# Mutating a minibinder against an S1 RNA-binding domain-containing protein

The target is an S1 RNA-binding domain-containing protein from Actinomycetes.

Target sequence: MLSGTVAAIERFGVFVALDEGPEHPVFPGVGFITIPELSWRRLEAASDVVQVGQRVSCEFLQFDTWNGEARLSLRASQPDPFQAFVDGIAVGRTLRGKVTKLVPFGVFVQVADGVEGLVHLRELTGTPSESPEGVVQVGDEVTVVVTEIDRERRRLALSRRQASPGLR

Starting binder sequence: GKISAEKLKELLVKNLGSNEEIKFRINRLVQYYEEYKNDEWYYIDLEKLVEDFFEKFGKSKEEFDKFMKEVYQ

The two are predicted to dock like this:
Amino acid sequence: MLSGTVAAIERFGVFVALDEGPEHPVFPGVGFITIPELSWRRLEAASDVVQVGQRVSCEFLQFDTWNGEARLSLRASQPDPFQAFVDGIAVGRTLRGKVTKLVPFGVFVQVADGVEGLVHLRELTGTPSESPEGVVQVGDEVTVVVTEIDRERRRLALSRRQASPGLR
Amino acid sequence: GKISAEKLKELLVKNLGSNEEIKFRINRLVQYYEEYKNDEWYYIDLEKLVEDFFEKFGKSKEEFDKFMKEVYQ
């Protein structure tokens, strides 16, 4: 565990001024936390979990082979909610969830605290759609069926179409 | 398709400069893009990523719009 102070927040990650960080040829004592390493939860922004000037304790992951700085994690000291959740479900399970984000190829749905799955466009209504905006919106509650569980990649594939007879 | 990480870096350096601090920050943005650009589940909104980055360098909306036009050509 390494201690430091959040020095800057970017959309692509967080710079940490480490108290006793490794030497670095350009920015000595700086470590970097990528967005996924800030939290097991999907974040709207890094500022949801940290602020500039905040004291943090991070797990060291590795030196970056191209930049030479320390890569750090805030989430590594926390239990992964995805693994706990999928221990209790199987493919074919029906779940209720909330739409959290629309992307060109589908919809993310939160099915538990810290657990999201993806509904691809063709699994949203059963017919080809141009985009999810005409079908659902962020905040909608939906019923979905688990179609695939990938524990290694922490991916949960969902279908709204299979959860509703009228959409099949 | 998607712009390559190499081309994105080239365009960012061209438009923002290449002193050591700028290069360091550009490298981090580009590395993030390279790692996640093809990740379906960890989807990158490239326009928001670049827009936020440009704002921190004091670039105008017009400068950002011109940059994105080069990205999409």

All structures and binding effects described here are computed predictions, and none has been measured.

## The binder's loop and the helix beside it

Problem: Should E to L at binder position 40 go into an affinity-maturation round?

Solution: Optional; predicted binding is about the same. In the binder's loop, E40 rests against target F105 and hydrogen-bonds to H120. Leucine keeps F105 and trades H120 for L118, so a hydrophobic contact may offset the lost bond. The starting design remains the parent sequence, the best so far, on which the next candidate is built.

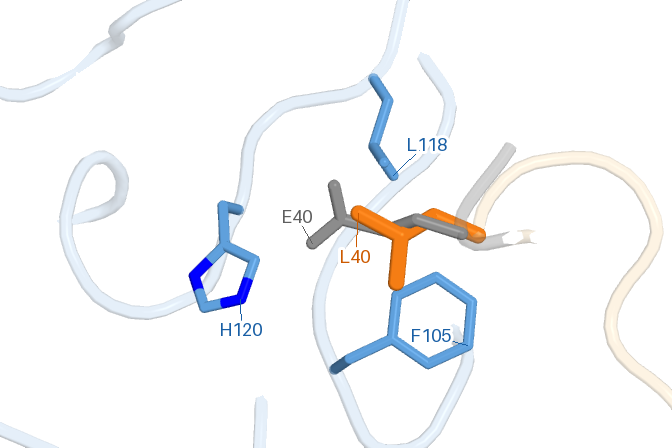
E to L at position 40, with the old side chain gray, the new one orange, and target F105, L118 and H120 blue. Each close-up shows one of several predicted models, with close polar atoms joined by dashes; the discussion ignores those that don't recur across predictions.

Problem: Is W to G at position 41 an improvement or a regression?

Solution: Neither; the candidate is predicted to bind on par with the parent sequence, which stays. This loop tryptophan lies against target F108, G117, L118, R155 and L156, whereas glycine only grazes R42 and F108. Contacts shift elsewhere, including a new hydrogen bond from binder Y36 to target T34, but they do not clearly explain this tolerance.

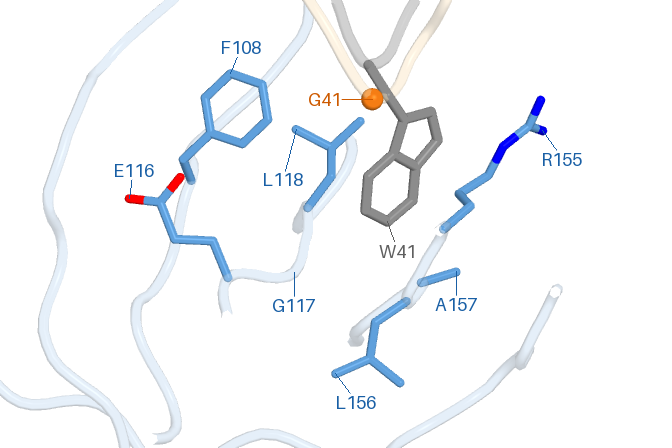
W to G at position 41, with target residues including F108, L118, R155 and L156.

Problem: Does Y to V at position 42 reduce affinity for the target?

Solution: No, it raises predicted affinity greatly, and this candidate becomes the parent sequence. Tyrosine sits against I35 and P36 in a target helix, while valine just brushes P36 and R42. Next door, binder W41 gains a backbone hydrogen bond to target R42, suggesting that the smaller side chain lets the loop settle more favorably.

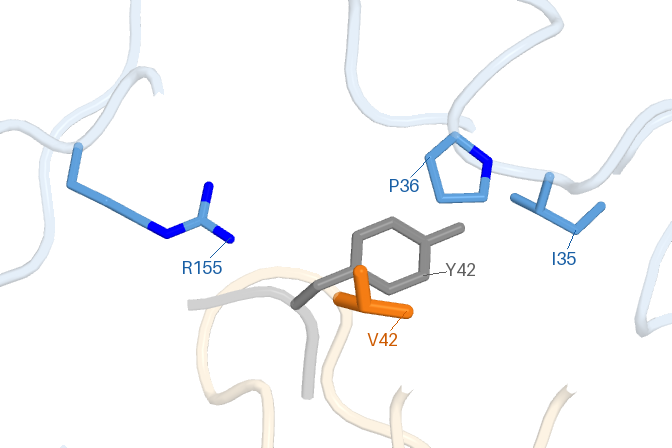
Y to V at position 42, with target I35, P36 and R155.

Problem: Is Y to E at position 36 worth pursuing?

Solution: No, it is predicted to bind far worse, so tyrosine stays. From helix 2, Y36 leans on target P36, and with glutamate the binder has no reliably modelled placement. Aromatic rings pair well with proline, a role that a charged carboxylate probably cannot fill.

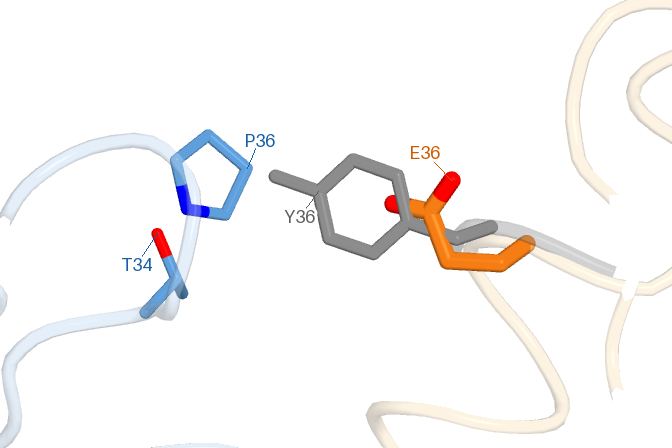
Y to E at position 36, with target T34 and P36.

Problem: What does D to E at position 39 do to affinity?

Solution: It sharply reduces predicted affinity, and aspartate is kept. Both acids form a salt bridge from the loop to target R155. With glutamate, however, binder E40 loses target F105, and binder W41 loses target F108 and the bond to R42 while picking up A157. The longer side chain may preserve its salt bridge by displacing the loop.

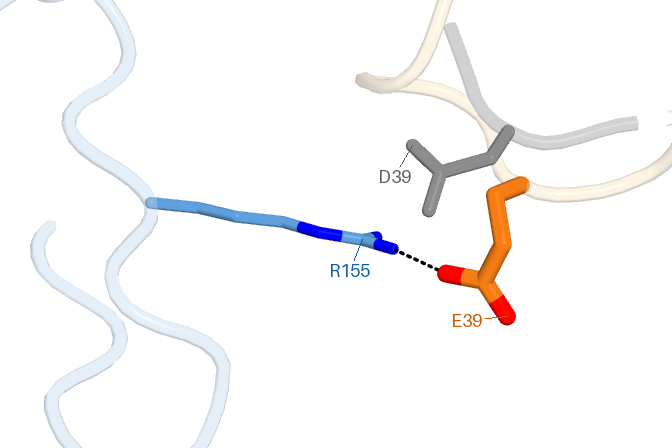
D to E at position 39, with target R155.

Problem: Does Y to M at position 43 improve binding, or is it a liability?

Solution: It is a predicted liability and is dropped. This loop tyrosine covers target V103, P104 and F105. Methionine gives up P104 and reaches K101 and F108, while binder W41 loses target L156. A flat ring may suit this hydrophobic patch better than a flexible chain.

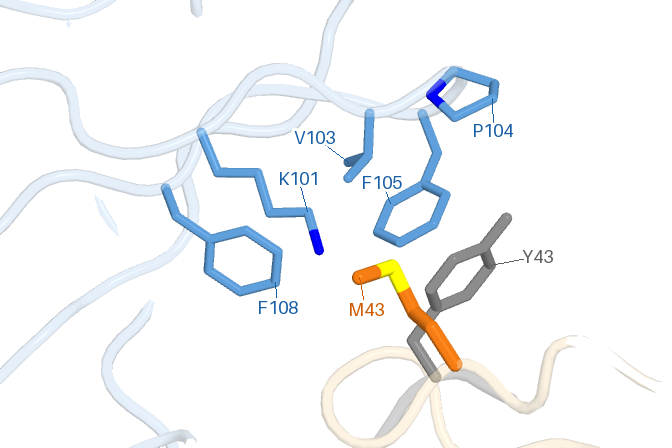
Y to M at position 43, with target K101, V103, P104, F105 and F108.

## Along helices 2 and 3

Problem: Should Q to R at position 31 be taken forward?

Solution: Yes; it is predicted to boost binding and joins the parent sequence. On helix 2, glutamine hydrogen-bonds to target D64 and touches W66. Arginine forms a salt bridge with D64 and contacts W66 and N67. That pairing seems to outweigh the nearby positive charge of target R71, even though binder R28 gives up its own bridge to D64.

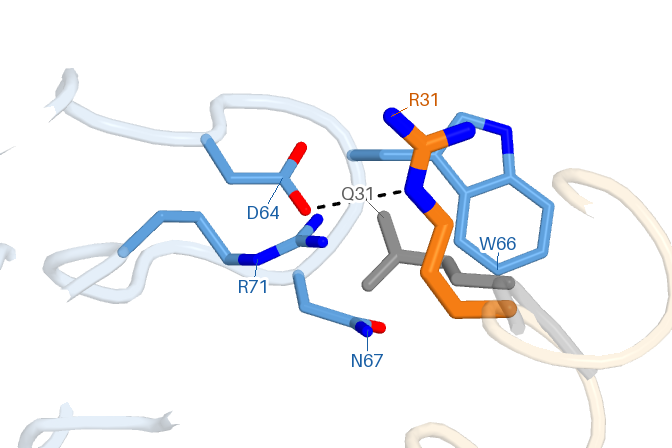
Q to R at position 31, with target D64, W66, N67 and R71.

Problem: Is D to N at position 52 an improvement or a regression over the parent sequence?

Solution: A large regression in predicted binding, so aspartate stays. On helix 3, D52 lies against target R11, near the like charge of E10. Asparagine keeps the R11 contact and removes that repulsion, so the contacts do not explain the drop. Attraction to R11, which D52 bridges in the starting design, may still matter.

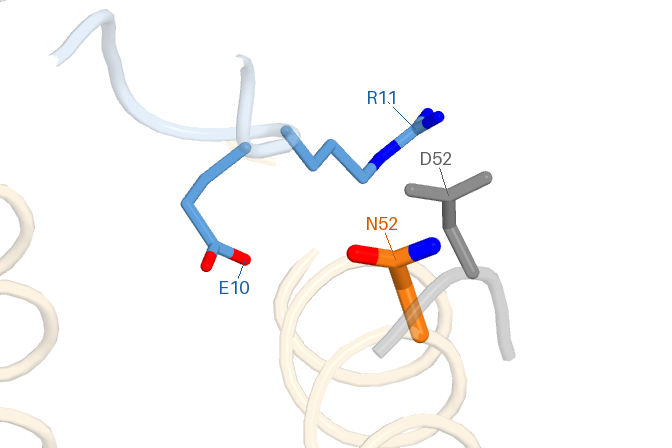
D to N at position 52, with target E10 and R11.

Problem: Does Y to I at position 36 reduce affinity?

Solution: Yes, predicted affinity falls steeply, and the mutation is discarded. Here tyrosine contacts target T34 and P36, while the isoleucine candidate cannot be placed on the target with confidence. Since glutamate also fares badly, the position seems to need tyrosine's shape or reach, beyond simple hydrophobicity.

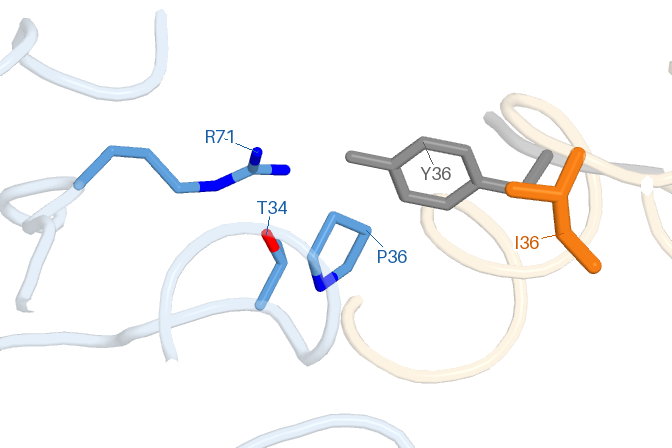
Y to I at position 36, with target T34, P36 and R71.

Problem: Is F to R at position 57 worth pursuing for binding?

Solution: Yes, this candidate is expected to bind better and becomes the parent sequence. Phenylalanine makes no lasting target contact from helix 3, whereas arginine forms a salt bridge with target E10. Binder K56 loses its bridge to that glutamate, and binder F53 comes into contact with it. The gain plausibly comes from giving an idle position a complementary charge.

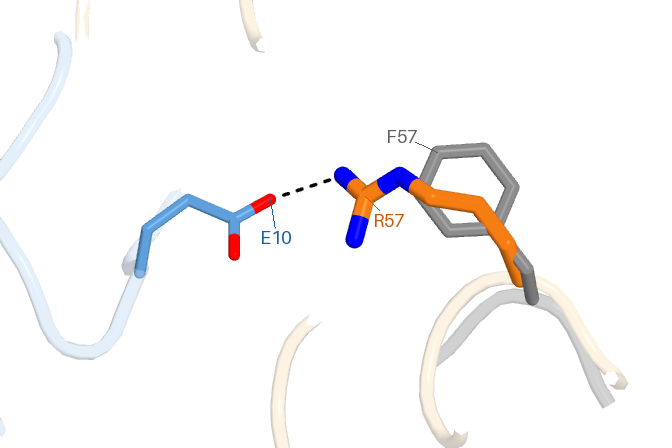
F to R at position 57, with target E10.

## The loop and the far end of helix 2

Problem: A basic question, but what does E to Y at position 40 do to affinity?

Solution: It reduces computed affinity, so glutamate remains. Both residues touch target F105, and the ring finds no new partner. Elsewhere, binder Y36 gains target T34 and binder E21 loses target V26. Because leucine is tolerated in the starting design, bulk is a likelier cause than lost charge, though the contacts leave this open.

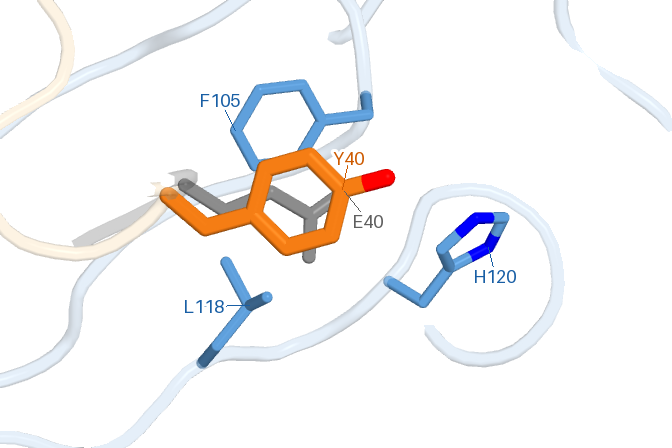
E to Y at position 40, with target F105, L118 and H120.

Problem: Does F to D at position 24 help binding, or is it a liability?

Solution: It is a serious predicted liability and is left out. On helix 2, phenylalanine nestles against the rings of target H24 and F27. Aspartate touches V26 instead, and binder R28 no longer packs against target F32, N67 and E69. A small acid is probably a poor match for this aromatic surface.

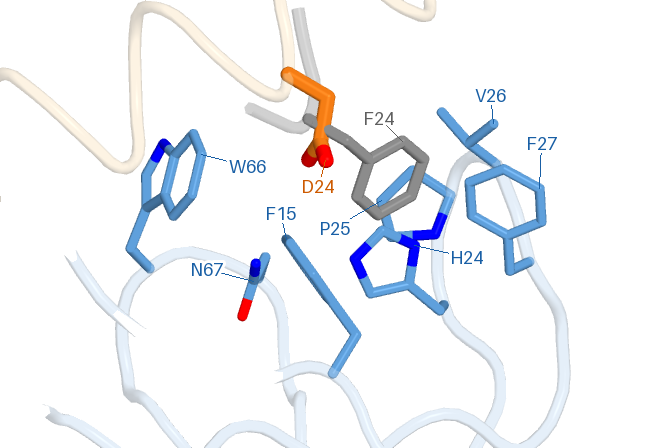
F to D at position 24, with target residues including H24, V26 and F27.

Problem: Should D to P at position 39 go into affinity maturation?

Solution: No; it is predicted to undermine binding severely. Aspartate links the loop to target R155, and the proline candidate yields no trustworthy bound structure. Proline removes the charge and restricts the backbone, either of which could be responsible.

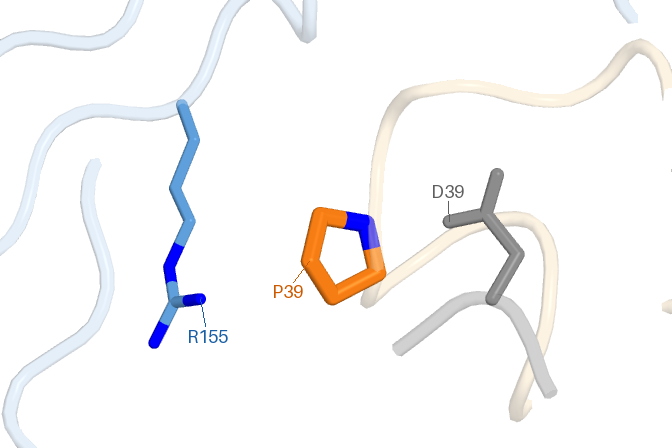
D to P at position 39, with target R155.

## The helices opposite target E10, R11 and N67

Problem: For binding, is K to E at position 48 a step forward or back?

Solution: Neither; it is predicted to perform about equally, and lysine stays. On helix 3, K48 touches target R11 despite their shared positive charge. Glutamate hardly reaches R11 and forms no salt bridge, so relief from repulsion may simply balance the reduced contact.

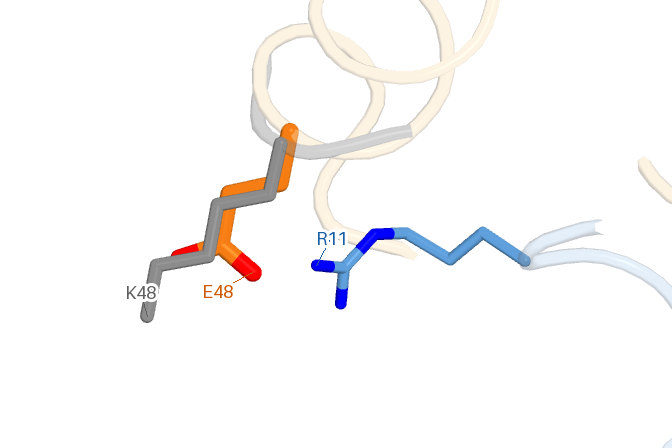
K to E at position 48, with target R11.

Problem: Does N to T at position 27 lower the binder's affinity?

Solution: Yes, modelled affinity drops a great deal, and asparagine is retained. N27 only skims target W66 and N67. Threonine sits more firmly against N67, but binder R28 loses that contact, and binder E21 and Y32 lose target V26 and I35, respectively. Its branched side chain might shift helix 2, although the size of the effect is hard to explain.

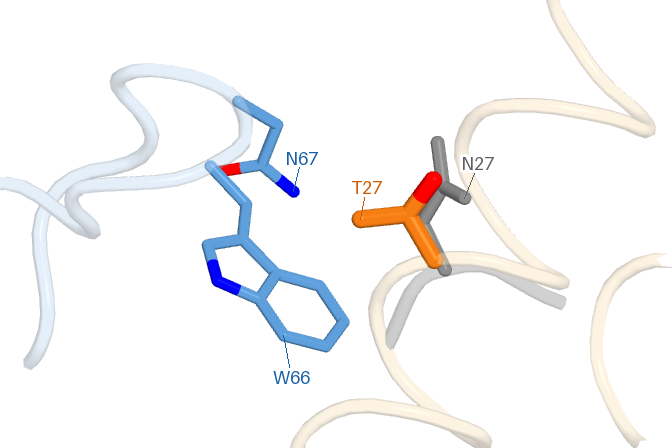
N to T at position 27, with target W66 and N67.

Problem: Is R to E at position 57 worth following up?

Solution: No, it is predicted to bind far worse, so arginine stays. The salt bridge to target E10 disappears, and glutamate finds no stable partner, probably because the two acids repel. Further away, binder F24 loses target H24 and F27.

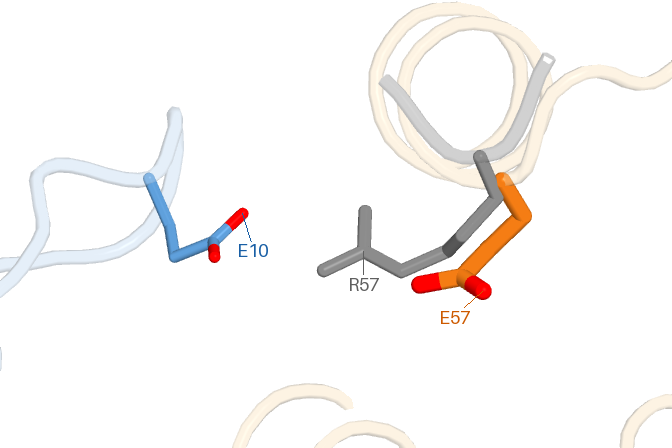
R to E at position 57, with target E10.

## The whole interface

The best candidate carries Q to R at position 31, Y to V at position 42 and F to R at position 57. It is predicted to bind far better than the starting design, with a confidently modelled interface.

Final binder sequence: GKISAEKLKELLVKNLGSNEEIKFRINRLVRYYEEYKNDEWVYIDLEKLVEDFFEKRGKSKEEFDKFMKEVYQ

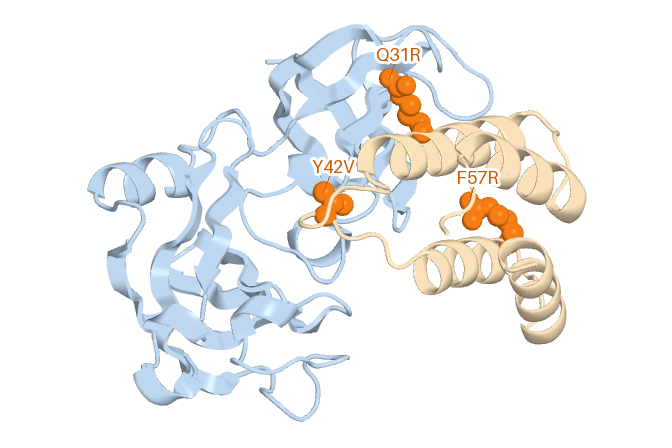
The final complex, with the target pale blue, the binder pale orange and the mutated side chains as orange spheres.

The predictions favor a binder that complements this target's charges. That means arginine at binder positions 31 and 57, facing target D64 and E10, and aspartate at 39 and 52, facing target R155 and R11. Even conservative replacements of those aspartates are costly.

They also favor aromatic rings on the binder: F24 against target H24 and F27, Y36 against target P36, and Y43 against target V103, P104 and F105. Position 42 does better with a compact valine. Binder R25, R28 and E35 add salt bridges, and L29, Y32, L49 and F53 gather around target F12, but these positions are untested.

There is some latitude in the binder, since leucine at 40, glycine at 41 and glutamate at 48 each leave predicted binding about level. The predictions argue against acids at 24, 36 or 57, isoleucine at 36, methionine at 43, tyrosine at 40, proline at 39 and threonine at 27.